Designing a minibinder against an Actinomycetota antitoxin

The target was an antitoxin from Actinomycetota, or possibly one domain of it.

Target sequence: MSTLPLADARAQLSKLVTEAENTHERFEITRKGHRVAVLLGADDYDALCETIAVLSDAELLRSHAEGIRAVEAGDVVDADELAQMMRQSNRLRQPD

The site covered helices and loops in the target's C-terminal half, mixing hydrophobic side chains with polar and charged ones. The 89-residue minibinder met it with several strands, a helix and its N-terminal loop.

Starting binder: SNFKKAVVTDAKNLKDTAPAFLTVTDEDGNKIIIDAVVGPKGLSKKQLEKIILDLAKILRAALPKVKSVRASVLNEKTGLFKKVTVTLN

Predicted structure:
């Protein structure tokens, strides 16, 4: 994460946006030596929000751990088999 | 009861896949969340969208009301979930 004063960020805003988008760099903006803002790419912001949503869902996290064990055991299906299983179960609301 | 885990990958080997959640939504707003692995690792957003689009088409062939698929794919190096959503016409 790079740090720069607000006046420099203002002068370079177009460049900073391009760098944030292309390199995933985050920029800490200071005013009078104090941290006042963070500039980051929109895709990186979305990734943070999605991660918060997943980590805030205890049932999803538990299911994730079980899924890892299933993959390690080879208990997996490909996309075509998944589609057939969903068709047979007719479930689009909740598994289980 | 868990569904079996889906393998959504061009990778030949499960070690080159990342954990993911697939949220499948239909035209009526019904949703199901499926644990998956998606590979290969390190795909760009565009490459990942292509893989998820192919999955969405397979799912809609079996379930005609499928409208969209959201993939939340873990980047194990960062600990962050990359989100990709594909909507079918």
């Amino acid at each position: 994460m790079s740090t720069l004063p607000l006046a420099d960020a203002r002068a370079q805003l177009s460049k900073l946006v391009t760098e944030a988008e292309n390199t995933h760099e985050r920029f800490e903006i200071t005013r009078k030596g104090h941290r006042v803002a963070v500039l980051l790419g929109a895709d990186d912001y979305d990734a943070l929000c999605e991660t918060i949503a997943v980590l805030s869902d205890a049932e999803l996290l538990r299911s994730h751990a079980e899924g890892i064990r299933a993959v390690e055991a080879g208990d997996v299906v490909d996309a075509d088999e998944l589609a057939q299983m969903m068709r047979q179960s007719n479930r689009l609301r909740q598994p289980d | 009861s868990n569904f079996k885990k889906a393998v959504v990958t061009d990778a030949k080997n499960l070690k080159d896949t990342a954990p993911a959640f697939l949220t499948v939504t239909d035209e009526d707003g019904n949703k199901i969340i499926i644990d998956a692995v998606v590979g290969p690792k390190g795909l760009s957003k565009k490459q990942l969208e292509k893989i998820i689009l192919d999955l969405a088409k397979i799912l809609r062939a079996a379930l005609p009301k499928v409208k969209s698929v959201r993939a939340s794919v873990l980047n194990e190096k960062t600990g962050l979930f990359k989100k990709v959503t594909v909507t079918l016409n």

Nothing here was measured: all structures and outcomes are computed predictions. Each mutant was built on and compared with the template, meaning the best design up to that point. Mutations are always in the binder.

1. After Lys4→Tyr, predicted affinity was level with the template's. Lys4 had only grazed target Asp75, whereas the tyrosine lay against target Leu82, Met85 and Met86 and hydrogen-bonded to Ser89. These extra loop contacts brought no evident benefit, and the starting design remained the template.

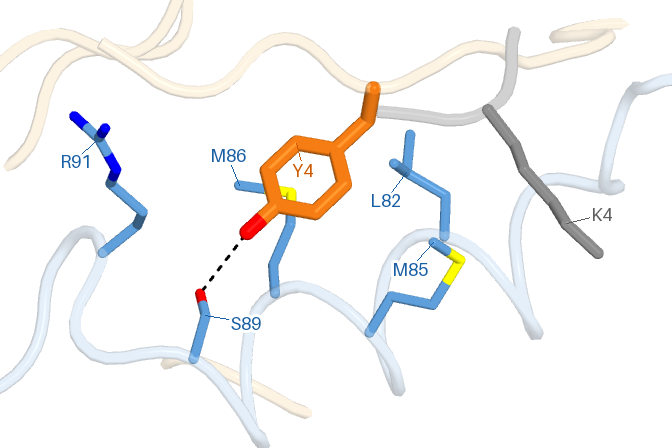
Lys4→Tyr with the old binder overlaid on the new pose, showing the old side chain in gray, the new in orange, and target Leu82, Met85, Met86, Ser89 and Arg91 in blue. Here and below, any dashes link polar atoms that lie close in one sampled model; the text follows the consensus of the predictions, so the two can differ.

2. In silico, Ile32→Val + Leu55→Met + Arg70→Val left affinity about the same. The shorter valine on strand 2 kept target Leu92 but lost Arg91, the methionine in the helix scarcely reached target Ala79, and position 70 gave up a marginal contact with target Glu50. These small losses seemed tolerable, but none of the mutations was kept.

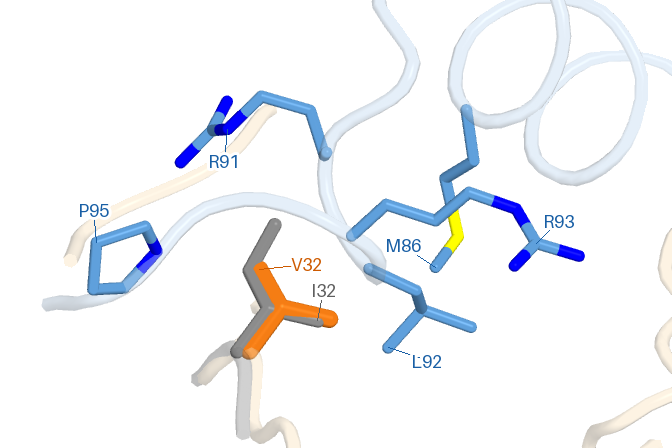
Ile32→Val beside target Met86, Arg91, Leu92 and Arg93.

3. With Ala6→Met + Ala62→Tyr + Leu80→Asn, the interaction was predicted to be disfavoured. Tyr62 added hydrogen bonds to target Asp80 and Gln84, and Met6 made little contact. On strand 4, Asn80 largely lost the leucine's packing against target Leu48 and Thr51. That hydrophobic loss may have outweighed the gains, though it was not tested alone. The set was dropped.

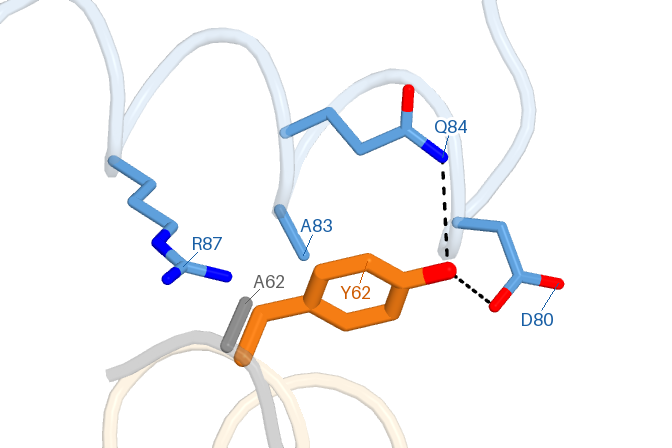
Ala62→Tyr among target Asp80, Ala83, Gln84 and Arg87.

4. The Lys5→Thr + Ile32→Asp mutant showed essentially unchanged predicted binding. Position 5 traded packing against target Gly67, Ala70 and Val71 for backbone hydrogen bonds with Asp75 and Val77. Asp32 lost target Leu92 but formed a salt bridge with Arg91. The exchanges may have cancelled out, and the template stood.

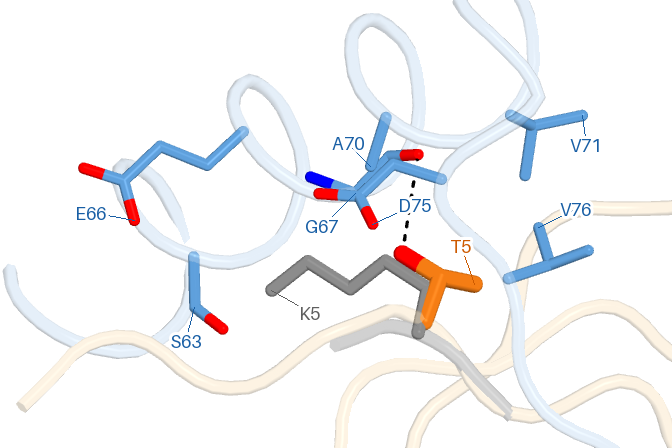
Lys5→Thr near target Gly67, Ala70, Val71 and Asp75.

5. After Ile33→Glu + Ala62→Leu + Phe81→Glu, predicted affinity fell far below the template's, and the binder could not be placed reliably. Ile33 had rested against target Leu60, Ala62 against target Ala83, and Phe81 against target Thr51 and Val54. Putting two carboxylates at largely nonpolar contacts was a plausible cause. The mutant was discarded.

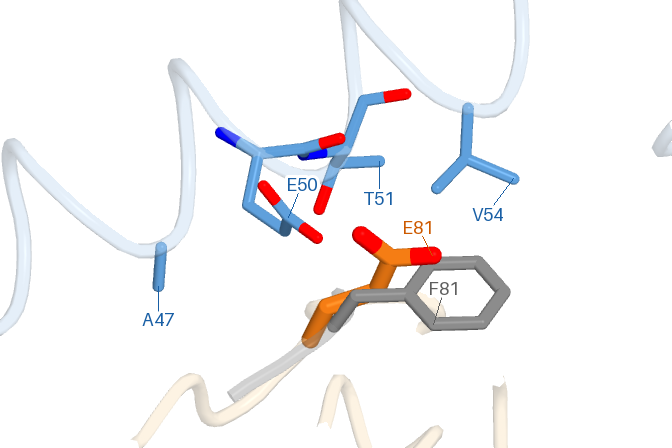
Phe81→Glu overlaid on the earlier design's pose, with target Ala47, Glu50, Thr51 and Val54.

6. In silico, Asp35→Glu made no real difference to affinity. The longer acid on strand 2 preserved the hydrogen bond to target Ser63 and also reached Gly67. It apparently did much the same job as aspartate and was not adopted.

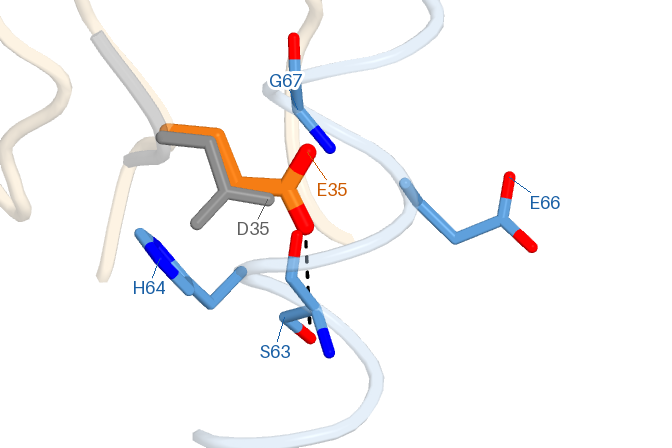
Asp35→Glu facing target Ser63, His64, Glu66 and Gly67.

7. With Ser1→Met + Asp35→Pro + Ser72→Tyr, the modelled interaction was largely unaffected. Met1 engaged target Arg91. Pro35 swapped the hydrogen bond to target Ser63 for packing against Glu66 and Gly67, while Tyr72 left target Glu50 for Val54. New packing may have offset the lost hydrogen bonds, and the template stayed.

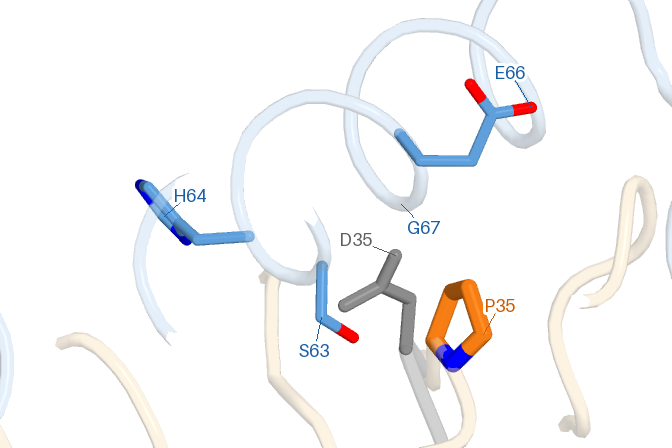
Asp35→Pro alongside target Ser63, His64, Glu66 and Gly67.

8. The Phe81→Trp mutant showed better predicted binding. This strand 4 position kept its backbone hydrogen bond to target Thr51 and its packing against Thr51 and Val54, and now also reached target Glu50 and His64. The larger indole probably filled the space more completely, even though binder Phe21 lost touch with target Val54. This became the template.

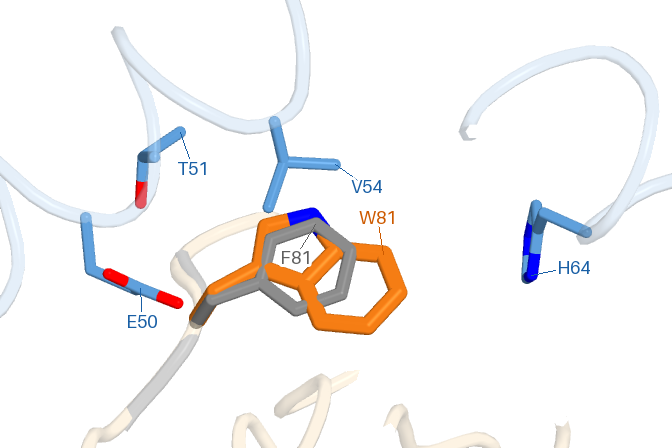
Phe81→Trp among target Glu50, Thr51, Val54 and His64.

9. After Lys4→Val + Lys45→Gly, computed affinity roughly matched the template's. Lys4 had no stable partner, and valine only brushed target Leu82 and Arg91. Gly45 removed the binder helix's salt bridge to target Asp43, which suggested that the pair contributed little. Neither mutation was retained.

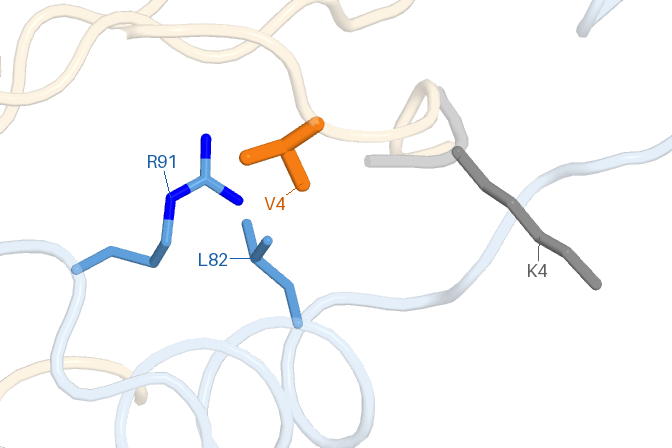
Lys4→Val near target Leu82 and Arg91, with the old binder overlaid on the new pose.

10. In silico, Leu14→Gln + Leu59→Arg lowered affinity sharply. Position 14 still touched target Val76, but Arg59 left the leucine's place against target Leu82 and Ala83 for Met86. The binder shifted, and its Ile32 lost target Arg91 and Leu92. A long, charged side chain probably suited that hydrophobic helix contact poorly. The pair was rejected.

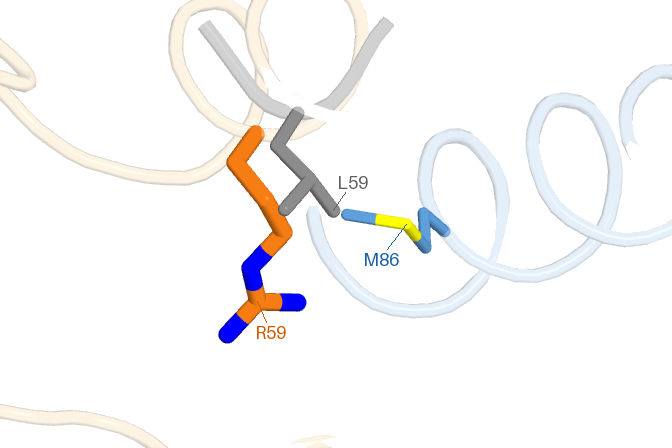
Leu59→Arg beside target Met86, with the old binder overlaid on the new pose.

11. With Leu63→Asp + Ser72→His, the interaction was predicted to be strongly disfavoured. In the loop after the helix, Asp63 exchanged packing against target Met86 and Arg87 for a salt bridge with Arg93. His72 hydrogen-bonded to target Glu50, as serine had. The contacts did not explain so large a drop or single out either mutation, and the template was retained.

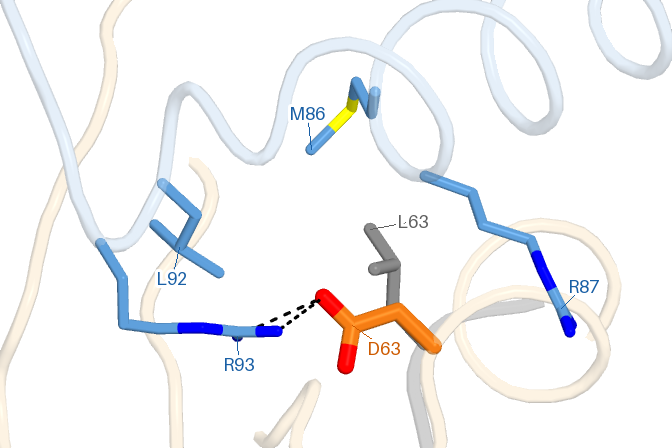
Leu63→Asp with target Met86, Arg87, Leu92 and Arg93.

12. The Phe3→Tyr + Lys4→Pro mutant showed about the same predicted binding. Tyr3 kept target Met85, Met86 and Arg91, lost Leu82 and hydrogen-bonded to Ser89. Pro4 settled against target Asp75, Val77 and Met85, where lysine had made no lasting contact. Added contacts in this loop again gave no advantage, so neither mutation was kept.

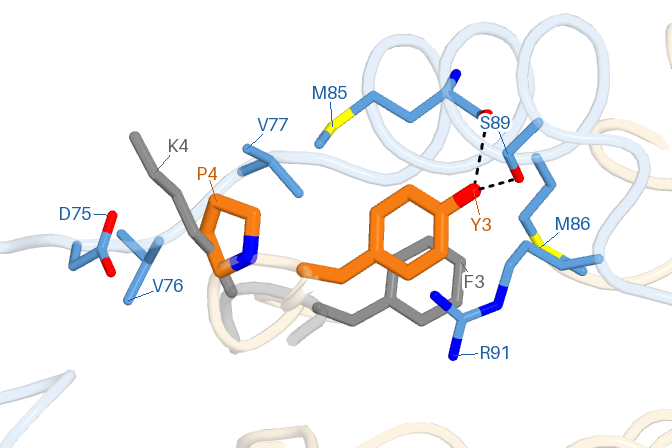
Phe3→Tyr + Lys4→Pro near target Asp75, Val77, Met85, Met86, Ser89 and Arg91.

13. After Phe21→Ile + Leu63→Asp, the binder gained predicted affinity over the template. On strand 1, Ile21 touched target Leu60 and His64 just as phenylalanine had. Asp63 again traded its packing for the salt bridge to target Arg93, and binder Ala6 gained a backbone hydrogen bond with target Asp75. Since Asp63 also appeared in mutant 11, the accompanying mutation evidently mattered; perhaps the smaller isoleucine let the binder seat better. Both mutations entered the template.

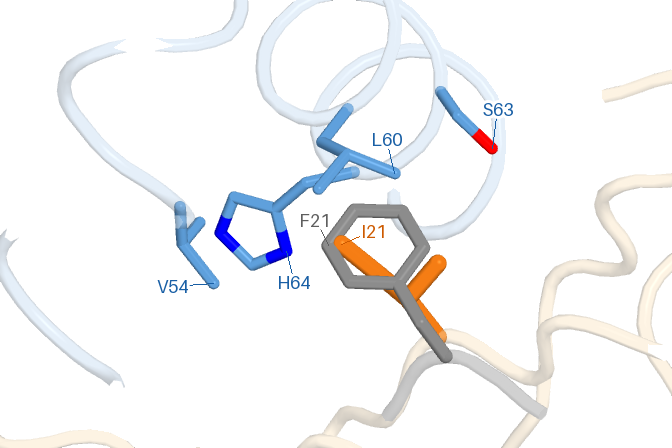
Phe21→Ile facing target Val54, Leu60, Ser63 and His64.

14. In silico, Val8→Lys + Lys45→Leu did not appreciably alter affinity. Lys8 kept the contact with target Val76 and the backbone hydrogen bond with Val77, adding Asp78, while Leu45 made firmer contact with target Asp43. Backbone pairing may have made position 8 tolerant of a different side chain. The template was unchanged.

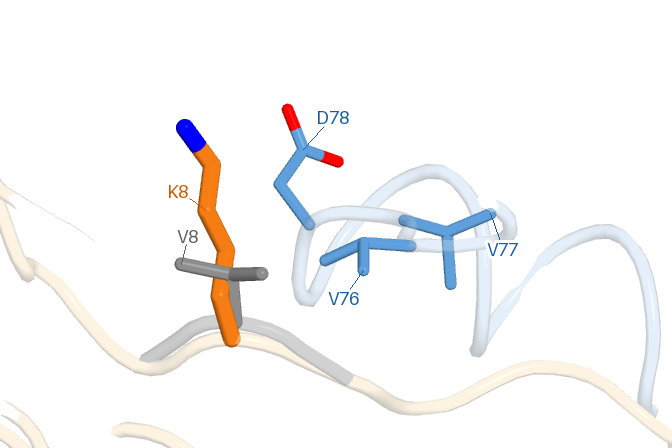
Val8→Lys along target Val76, Val77 and Asp78.

15. With Asp26→His, the computed interaction was disfavoured. The strand 1 aspartate had lightly touched target Leu92 and Arg93, whereas histidine found no consistent partner, and several of the binder's N-terminal contacts disappeared. Losing a negative charge near target Arg93 may have been the cost, so Asp26 stayed.

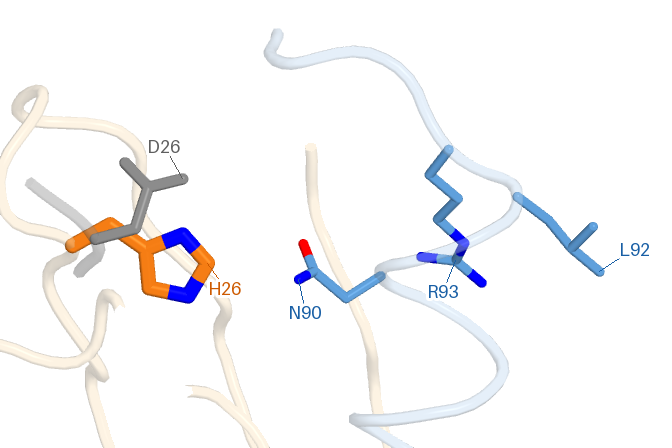
Asp26→His near target Asn90, Leu92 and Arg93.

16. The Asp26→Gln + Trp81→His mutant showed far poorer predicted binding, with no dependable model of the complex. It removed the same negative charge and put a smaller, more polar ring where tryptophan had spanned target Glu50, Thr51, Val54 and His64. Either change could have contributed, and both were discarded.

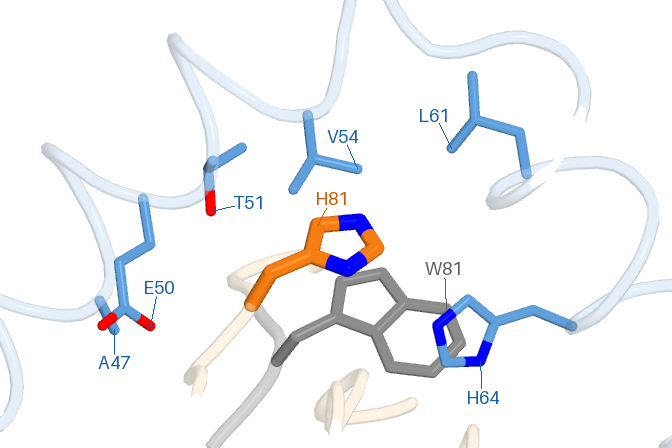
Trp81→His with target Glu50, Thr51, Val54 and His64.

17. After Asp35→Pro + Ser72→Arg + Lys83→Gly, predicted affinity rose above the template's. Pro35 gave up hydrogen bonds to target Ser63 and Gly67 but packed against Glu66 and Gly67, removing an acid that had sat close to target Glu66. On strand 3, Arg72 replaced serine's hydrogen bond to target Glu50 with a salt bridge and reached Leu60, while Gly83 largely withdrew from target Glu50. Better charge matching was a likely explanation, although no mutation was isolated and Pro35 had been part of a neutral set in mutant 7. All three were carried forward.

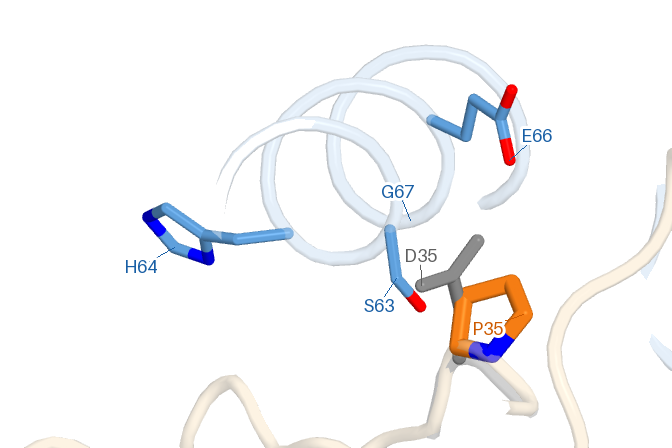
Asp35→Pro opposite target Ser63, His64, Glu66 and Gly67.

18. In silico, Val37→Trp + Leu74→Asn left affinity roughly where it was. Trp37 on strand 2 kept target Val71 and added Ile68 and a hydrogen bond to the Gly67 backbone. Position 74 still only skimmed target His64. Contacts lost by binder Phe3, Val7 and Pro19 may have offset the gains, and the pair was not adopted.

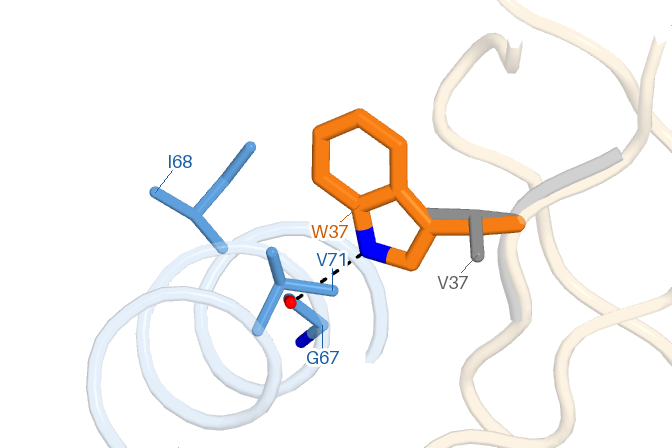
Val37→Trp beside target Gly67, Ile68 and Val71.

The best design overall was mutant 17, which carried Phe21→Ile + Asp35→Pro + Leu63→Asp + Ser72→Arg + Phe81→Trp + Lys83→Gly. It was predicted to bind far better than the starting binder, with a confidently modelled interface.

Final binder: SNFKKAVVTDAKNLKDTAPAILTVTDEDGNKIIIPAVVGPKGLSKKQLEKIILDLAKILRAADPKVKSVRARVLNEKTGLWKGVTVTLN

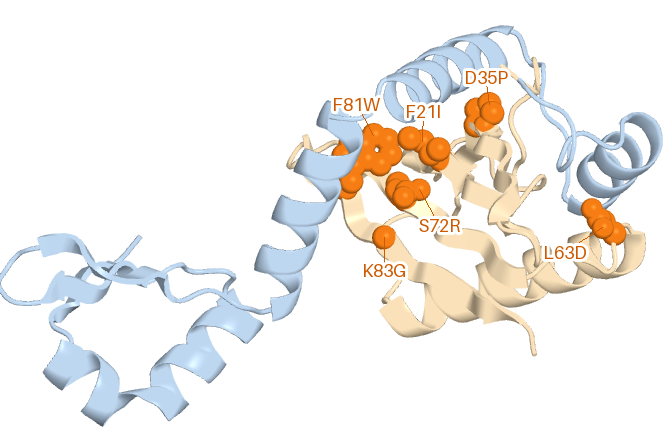
The final complex, with the target in pale blue, the binder in pale orange and the side chains that differ from the start as orange spheres.

For this target, the predictions favoured a large aromatic residue at binder position 81, against target Thr51, Val54 and His64. Tryptophan there was the only gain traced to a single mutation. Other nonpolar side chains carried much of the final interface: binder Leu80 lay against target Ala47 and Thr51, binder Ile21 and Ile33 against target Leu60, and binder Phe3 and Leu59 against target Leu82 and Met86. The binder's N-terminal loop paired through its backbone with target Asp75 and Val77 and accepted varied side chains, especially at position 4.

Around those contacts, the predictions favoured complementary charge: arginine at binder position 72 facing target Glu50, an uncharged residue at 35 beside target Glu66, and aspartate at 26 near target Arg93. The preferences at 72 and 35 rested on one combined mutant, and aspartate at 63 was favoured only alongside Ile21.

The changes to avoid, by these predictions, were removing the acid at binder position 26 and putting charged or polar residues at hydrophobic positions 33, 59, 80 and 81, although the latter were tested only in combinations. Simply adding contacts, as at positions 4 and 37, was not enough to improve predicted binding.